Nanobody design review for a HicB-like antitoxin

The target was the HicB-like antitoxin of toxin-antitoxin system domain-containing protein from the Patescibacteria group.

Target sequence: MVKQLILTTKIWKEGRWFVAYSPEFEVASQGKTKEEAEKNLKIAINLFLETAKKKGTLLQILKESGFIKEKNDWLMPSIIIFPFEVKV

Starting nanobody, numbered sequentially along the chain: QVQLQESGGGLVQAGSSLRLACAATGSIIRIIRMGWYRQAPGKQRGMVAIIRSDGSTKYADSVKGRFTISRDNAKNTVYLQMNSLKPEDTATYYCHAYLLSADDVYGFSQDYWGQGTQVTVSS

Backbone model:
Amino acid sequence: MVKQLILTTKIWKEGRWFVAYSPEFEVASQGKTKEEAEKNLKIAINLFLETAKKKGTLLQILKESGFIKEKNDWLMPSIIIFPFEVKV
Amino acid sequence: QVQLQESGGGLVQAGSSLRLACAATGSIIRIIRMGWYRQAPGKQRGMVAIIRSDGSTKYADSVKGRFTISRDNAKNTVYLQMNSLKPEDTATYYCHAYLLSADDVYGFSQDYWGQGTQVTVSS
Repeated sequence: MVKQLILTTKIWKEGRWFVAYSPEFEVASQGKTKEEAEKNLKIAINLFLETAKKKGTLLQILKESGFIKEKNDWLMPSIIIFPFEVKV
Repeated sequence: QVQLQESGGGLVQAGSSLRLACAATGSIIRIIRMGWYRQAPGKQRGMVAIIRSDGSTKYADSVKGRFTISRDNAKNTVYLQMNSLKPEDTATYYCHAYLLSADDVYGFSQDYWGQGTQVTVSS
């Protein structure tokens, strides 16, 4: 069984709302603060994963999200953050 | 209060084209993805085409090369151009959106569905 996953979160402000987004599962949340948006994202991810487990699609979803099963562990996909100059 | 309004369905002959539109309205913070699903009598609702916020698309194998999904972000509207229609494309076509609404009580993204528009393709 999967015990812990390492996930990424992108957080930004849209108007008066903070938005939190999980690129791996394409789930989003909002809150009046960053902390509230993050809390709501964790709740949404748990519900998403519980649904996938009930449907029997959890392992396929993890593979499609780039996780690699190594024995009893799921290895996080490579994540690279780099500066990129654009003319705006 | 999010509403999805479909339009553009109808009765056409095989080989014809149709263009479906779906406009999303309401207190929308961000659309994550929109798309089209279809359901024929006695069958389960199936994915036809999806467009994500980054512009990437996905199609069912049965419509690849014939159907094209596109969007107008200024209007929160997606379109499905359906070319070379076949009788087996006959179905009710449902607009789908996965989005964040300012009015959502749980504070996270949810699925929304339109009422559906009928597409009938005669031989």

Every structure and every effect on binding described here was computed, and none was measured.

After L100I, S101R and G107E in round 1, the binder showed a large loss in predicted affinity relative to the starting design. In the original CDR3, L100 had packed against target V19, A28 and S29, while the backbones of S101 and G107 hydrogen-bonded to target Q30. The variant could not be placed reliably on the target. Branching at 100 or added bulk at 101 or 107 may have disturbed that close fit.

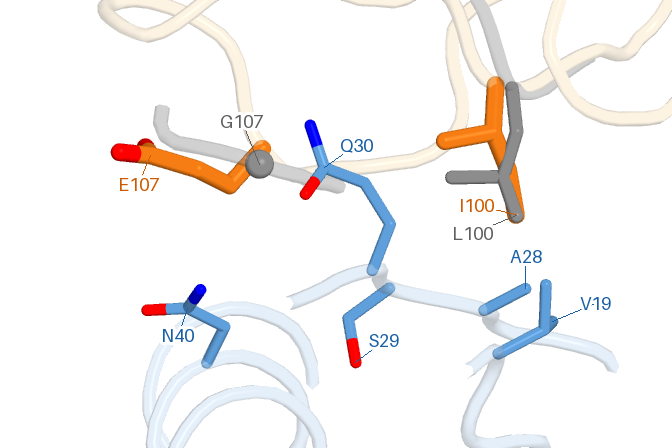
L100I and G107E near target V19, A28, S29 and Q30, with old side chains gray, new ones orange and target residues blue. Here and below, any dashes link polar atoms that lie close in one sampled model; the text counts only contacts that most of the models share.

In round 2, the sequence containing A102N, F108Y and S109F was predicted to bind much more loosely, and its position on the target was uncertain. Previously, A102 had touched target W17, F108 had lain against target S29, A44 and L47, and S109 had paired backbones with target A28. A hydroxyl near the nonpolar helix residues or a ring beside the paired backbones could have been costly.

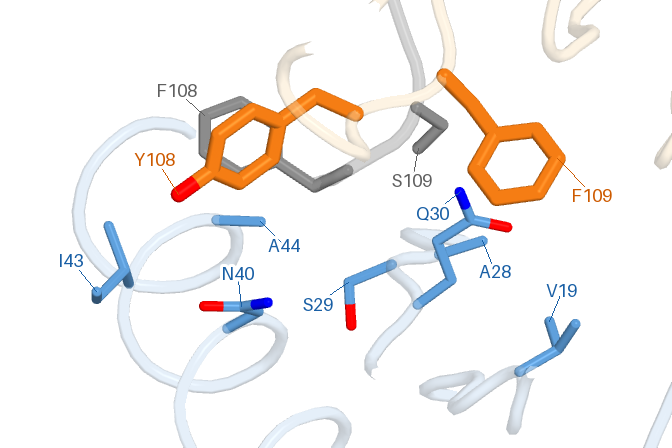
F108Y and S109F near target A28, S29, Q30 and A44.

Round 3's I29V, R30S and F108I were worth a look because together they improved predicted binding. In CDR1, V29 kept the contacts with target W17 and Q30, while S30 gave up a salt bridge to target E14. I108 settled against target helix residues N40 and A44, losing F108's contacts with target S29 and L47 and its backbone bond to Q30. Elsewhere, binder R33 bonded to the backbone of target E26, Y98 met target V27, and L100 reached target Q30. Smaller side chains may have let the loops sit closer. This became the running best.

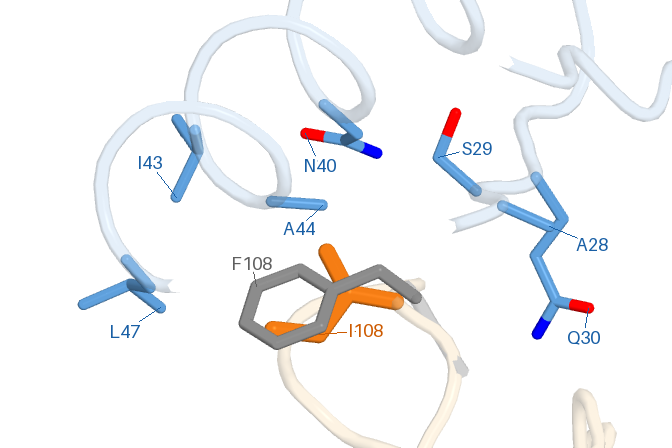
F108I near target S29, N40, A44 and L47.

After R33K, Y98K and A102R in round 4, the binder showed a loss in predicted affinity relative to the running best. K33 kept the salt bridge to target E26 but not the bond to its backbone. K98 bonded to that backbone instead, giving up the tyrosine's packing on target V27. R102 added hydrogen bonds to target Q30, and binder I32 gained contacts with target E26 and V27, but V29 left target W17. The new contacts apparently did not repay the lost ones.

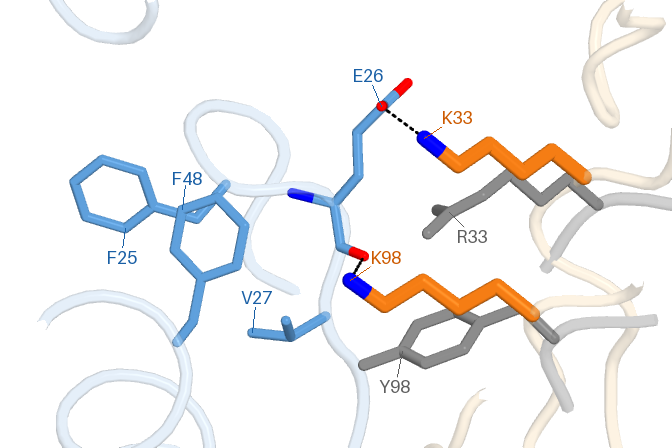
Y98K and R33K near target E26 and V27.

The round 5 sequence, containing S30R, Y98I and L100I, was predicted to bind far more loosely and had no dependable docked structure. Arginine at 30 had been compatible with the starting interface, so the CDR3 mutations were likelier causes. Both put beta-branched side chains against the target's V27 to Q30 strand, where tyrosine and leucine had offered longer reach.

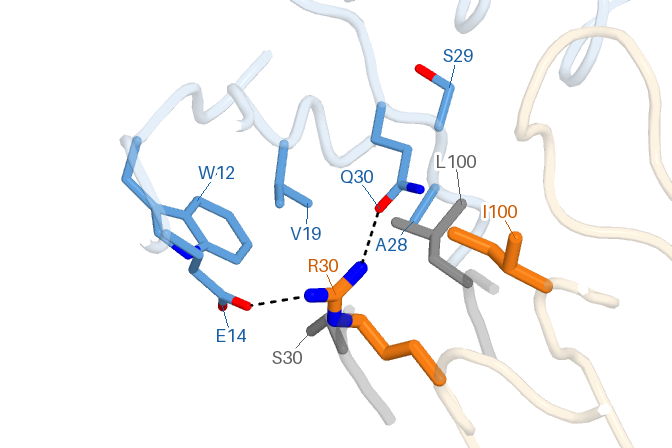
L100I and S30R near target W12, E14, V19 and A28.

R33Y, Y98R and L100F, in round 6, merited attention because they sharply impaired predicted binding. No clear binding arrangement emerged. Tyrosine could not reproduce R33's salt bridge to target E26, arginine put a charge where Y98 had covered target V27, and phenylalanine may have been too large for the leucine's place by target V19 and A28.

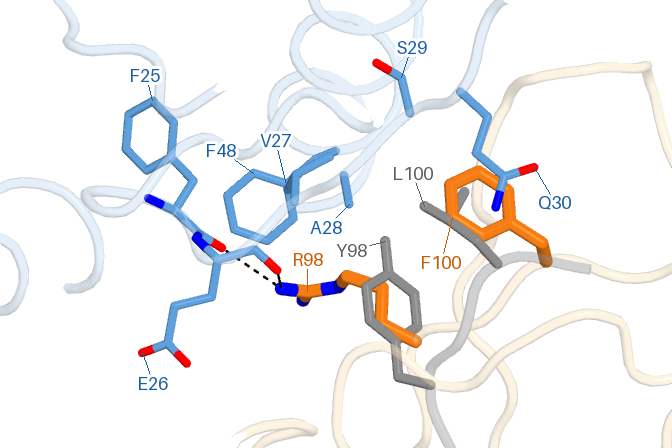
L100F and Y98R near target E26, V27, A28 and S29.

After V29R, I32P and Y106H in round 7, predicted affinity fell far below that of the running best, and the complex was poorly defined. V29 had rested on target W17 and Q30, and I32 on target Y21 and A28, whereas Y106 had only grazed target N40. The CDR1 mutations therefore seemed the likelier problem, one adding charge at a packing site and the other constraining the backbone.

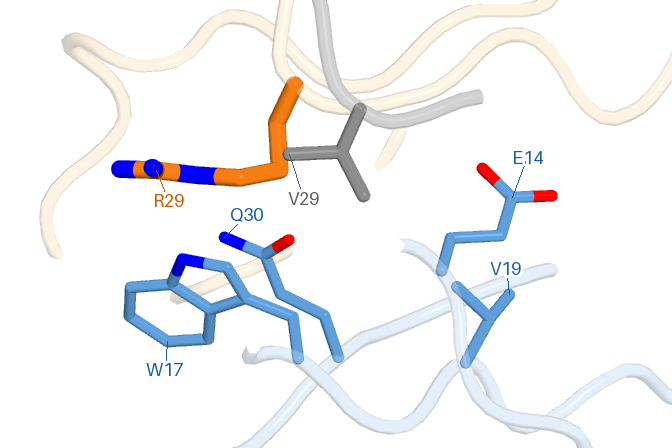
V29R near target E14, W17, V19 and Q30.

In round 8, the sequence containing I32V, A102E and G107E bound with about the same predicted tightness and was not carried forward. The shorter V32 only brushed target Y21 and A28. E102 stayed on target W17 and formed a salt bridge with target R16, while E107 kept its backbone pairing with target Q30 and added contacts there and on W17. Gains and losses may have cancelled. Glutamate at 107 could evidently fit, which shifted suspicion in round 1 toward L100I and S101R.

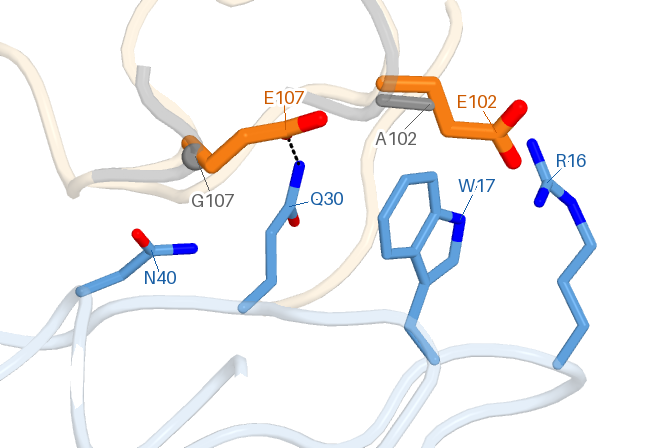
G107E and A102E near target R16, W17 and Q30.

S53R, A102P and Y106L deserved a look in round 9 because they improved predicted binding. Serine 53 in CDR2 had made no lasting contact, but arginine lay against target W12 and formed a salt bridge with target E14, suiting both the ring and the acid. P102 kept the contact with target W17 and may have stiffened CDR3, while L106 remained peripheral. R53 was the most visible gain, though it was not tested alone. All three entered the running best.

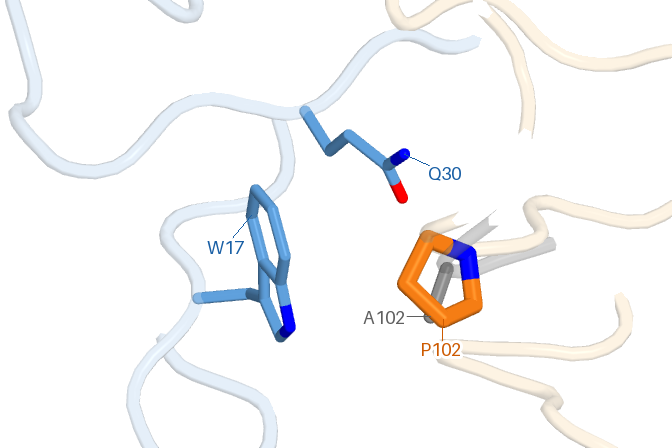
A102P near target W17 and Q30.

After S56R, P102A and G107F in round 10, the binder showed lower predicted affinity than the running best. Position 56 made no sustained contact with either side chain. F107 retained the backbone bond to target Q30 and packed on target W17 and Q30, but A102 only skimmed the W17 ring that proline had rested against. Losing the proline's packing or rigidity may have outweighed the added aromatic contact.

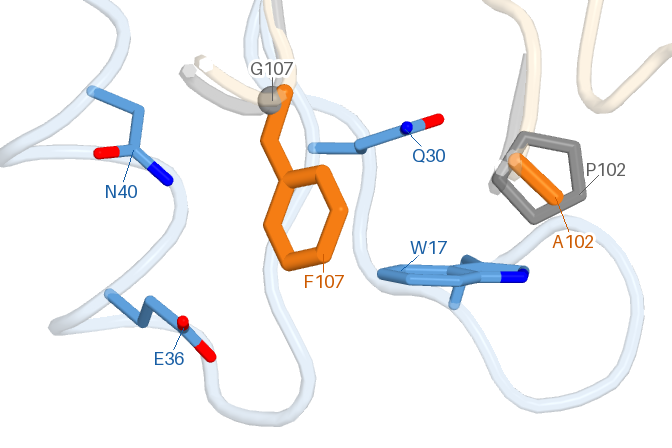
G107F and P102A near target W17, Q30 and N40.

The sequence containing I32L, L99G and S109G, in round 11, was predicted to bind more tightly and became the running best. L32 added target W12 to its contacts with Y21 and A28. G109 kept the backbone pairing with target A28 while shedding serine's other contacts, and binder Y98 gained a hydrogen bond to that same target backbone. Position 99 stayed off the interface, but the glycines may have let CDR3 settle. The gain came although binder R33 lost its salt bridge to target E26 and R53 approached the like-charged target K10.

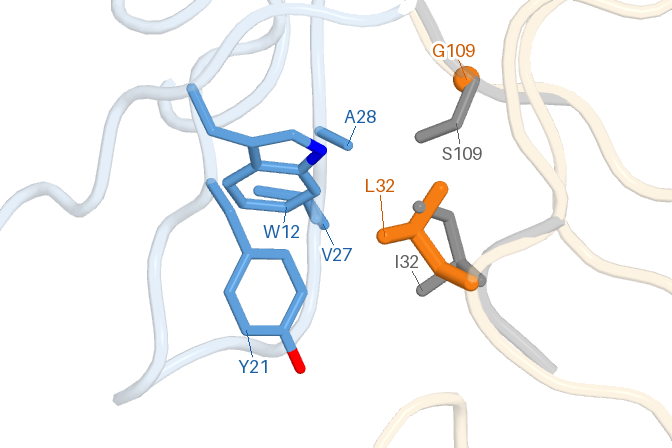
I32L and S109G near target W12, Y21 and A28.

Round 12's L32F, Y98N and I108N were notable for greatly impairing predicted binding. F32 kept the leucine's contacts and added target V19, but N98 lost both target V27 and the bond to A28, and N108 held only target A44. Binder R33 regained its salt bridge without rescuing the design. Putting small polar residues at these CDR3 packing sites was the likeliest cost.

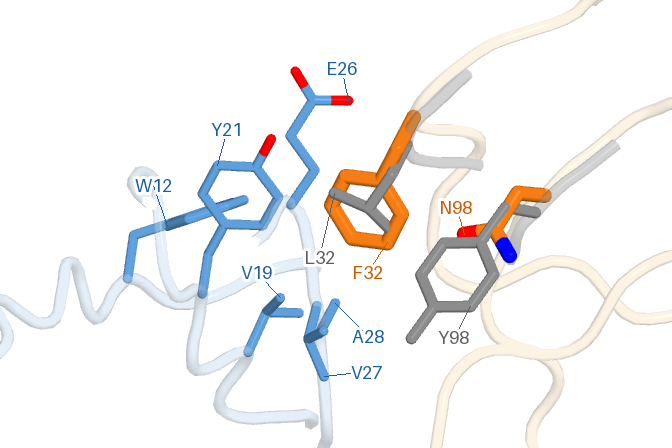
L32F and Y98N near target W12, V19, Y21, V27 and A28.

After R53D, S101P and I108G in round 13, the binder showed a large predicted loss in affinity and no trustworthy placement. Aspartate put a negative charge where arginine had paired with target E14. Proline could have distorted the backbone that bonded to target Q30, and glycine left no side chain to pack on target N40 and A44. Any of these might have sufficed.

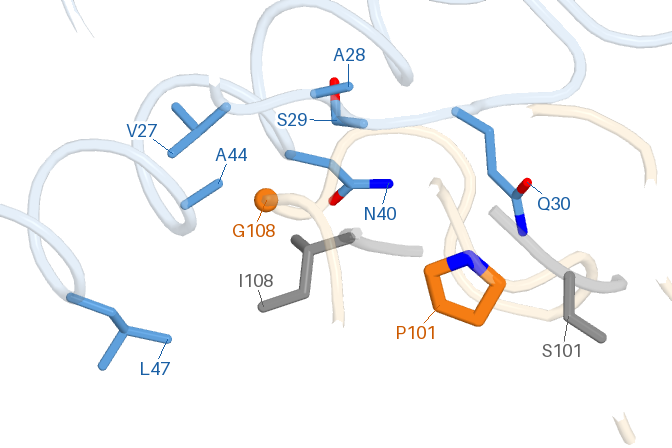
I108G and S101P near target Q30, N40 and A44, with the variant laid onto the earlier design's pose.

In round 14, the sequence containing L32I, L106V and G107V bound with essentially unchanged predicted tightness, so the running best stood. I32 reached target W12, Y21 and A28 just as leucine had, and V106 stayed marginal. V107 kept the backbone bond to target Q30 and took over the target N40 contact from binder I108. Binder D103 gained a backbone bond to target Q30 while L100 left target A28, suggesting an even trade.

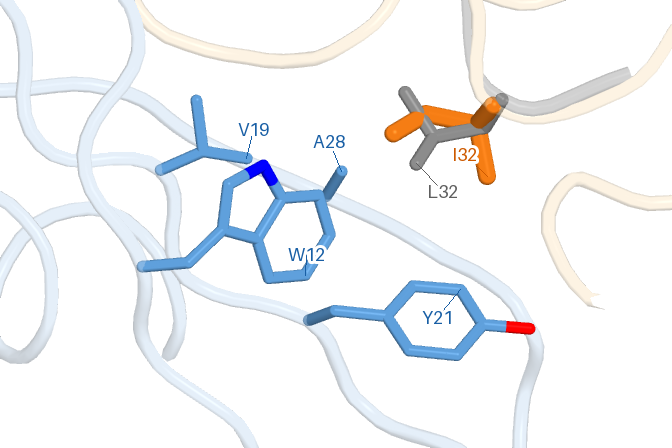
L32I near target W12, Y21 and A28.

L100K, S101R and D104E, in round 15, were worth examining because they severely impaired predicted binding. The variant found no well-defined position on the target. D104 had hardly reached target Q30, so its conservative replacement probably mattered least. Lysine brought a charge to the leucine's site on target V19 and A28, and arginine may have crowded the backbone bond from 101 to target Q30.

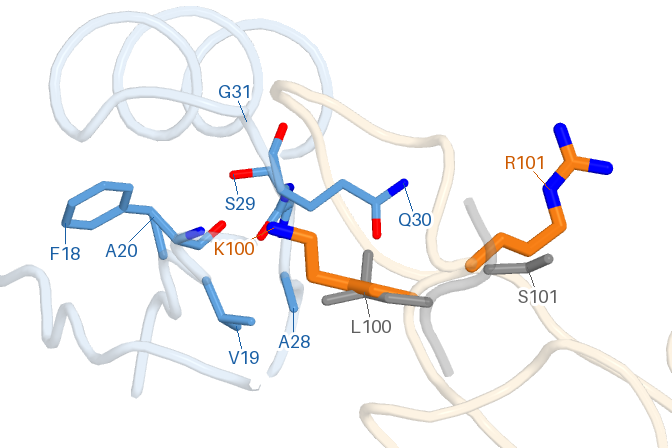
L100K and S101R near target V19, A28, S29 and Q30, with the variant laid onto the earlier design's pose.

After Y98R, G99A and P102A in round 16, the binder showed much lower predicted affinity than the running best. R98 only grazed target E26 and V27 and lost the bond to A28, while A102 again had little hold on target W17. A99 made no stable contact. Binder I108 moved from target N40 to I43, and R33 recovered its salt bridge. The loss was consistent with roles for both the tyrosine and the proline.

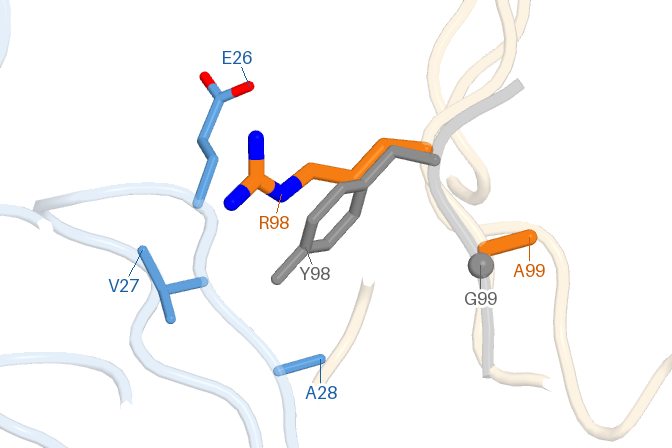
Y98R and G99A near target E26, V27 and A28.

The round 17 sequence, containing S30P, Y98N and L106M, was predicted to bind far more loosely, with no reliable model of the complex. S30 had touched target E14, and proline may have reshaped CDR1, while L106 had contributed little contact. As in round 12, asparagine removed the ring that had covered target V27.

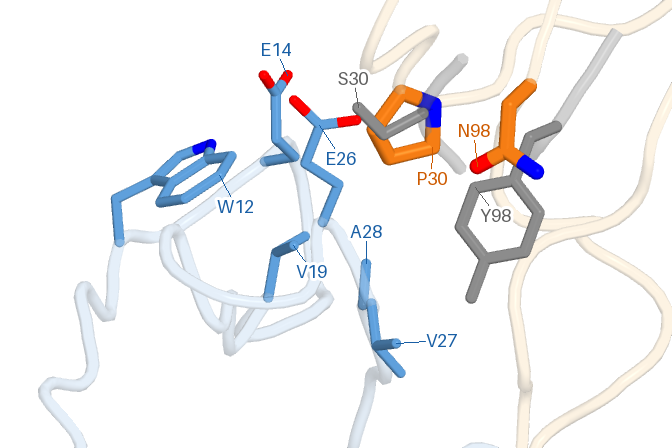
S30P and Y98N near target W12, E14, V27 and A28.

The best design overall came from round 11 and carried I29V, R30S, I32L, S53R, L99G, A102P, Y106L, F108I and S109G. It was predicted to bind far better than the start, with a confidently modelled interface.

Final sequence: QVQLQESGGGLVQAGSSLRLACAATGSIVSILRMGWYRQAPGKQRGMVAIIRRDGSTKYADSVKGRFTISRDNAKNTVYLQMNSLKPEDTATYYCHAYGLSPDDVLGIGQDYWGQGTQVTVSS

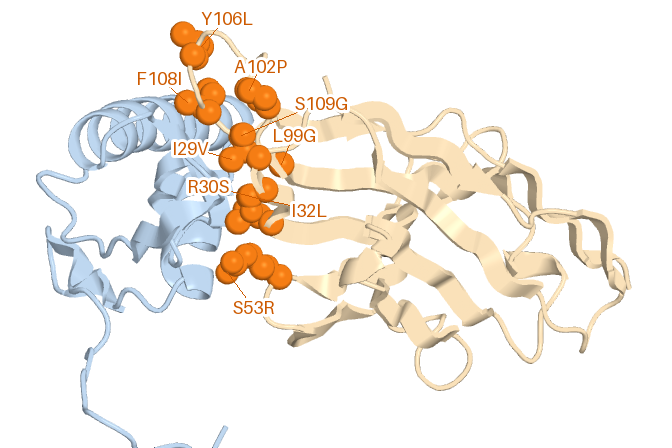
The final complex, with the target pale blue, the binder pale orange and side chains that differ from the start as orange spheres.

The predictions favored a CDR3 laid along the target's V27 to Q30 strand, with binder 101 and 107 bonding through their backbones to target Q30, and 109 to target A28. They favored small residues at 101 and 109, tyrosine at 98 over target V27, and leucine at 100 over target V19 and A28. Every variant that replaced Y98, L100 or S101 fared worse, although no mutation was tested alone. Proline at 102 suited target W17, and isoleucine at 108 suited the target helix at N40 and A44. Positions 106 and 107 were more permissive.

In the other loops, the predictions favored valine at binder 29 against target W17, and leucine or isoleucine at 32 against target W12, Y21 and A28. Arginines met the target's acidic residues, with R53 at E14, R52 at E26 and R33 at the E26 backbone. The changes to avoid were charged or small polar residues at 98 and 100, loss of nonpolar bulk at 108, an acid at 53, and prolines at 30, 32 or 101. Added polar contacts did not improve predicted binding when that central packing was given up.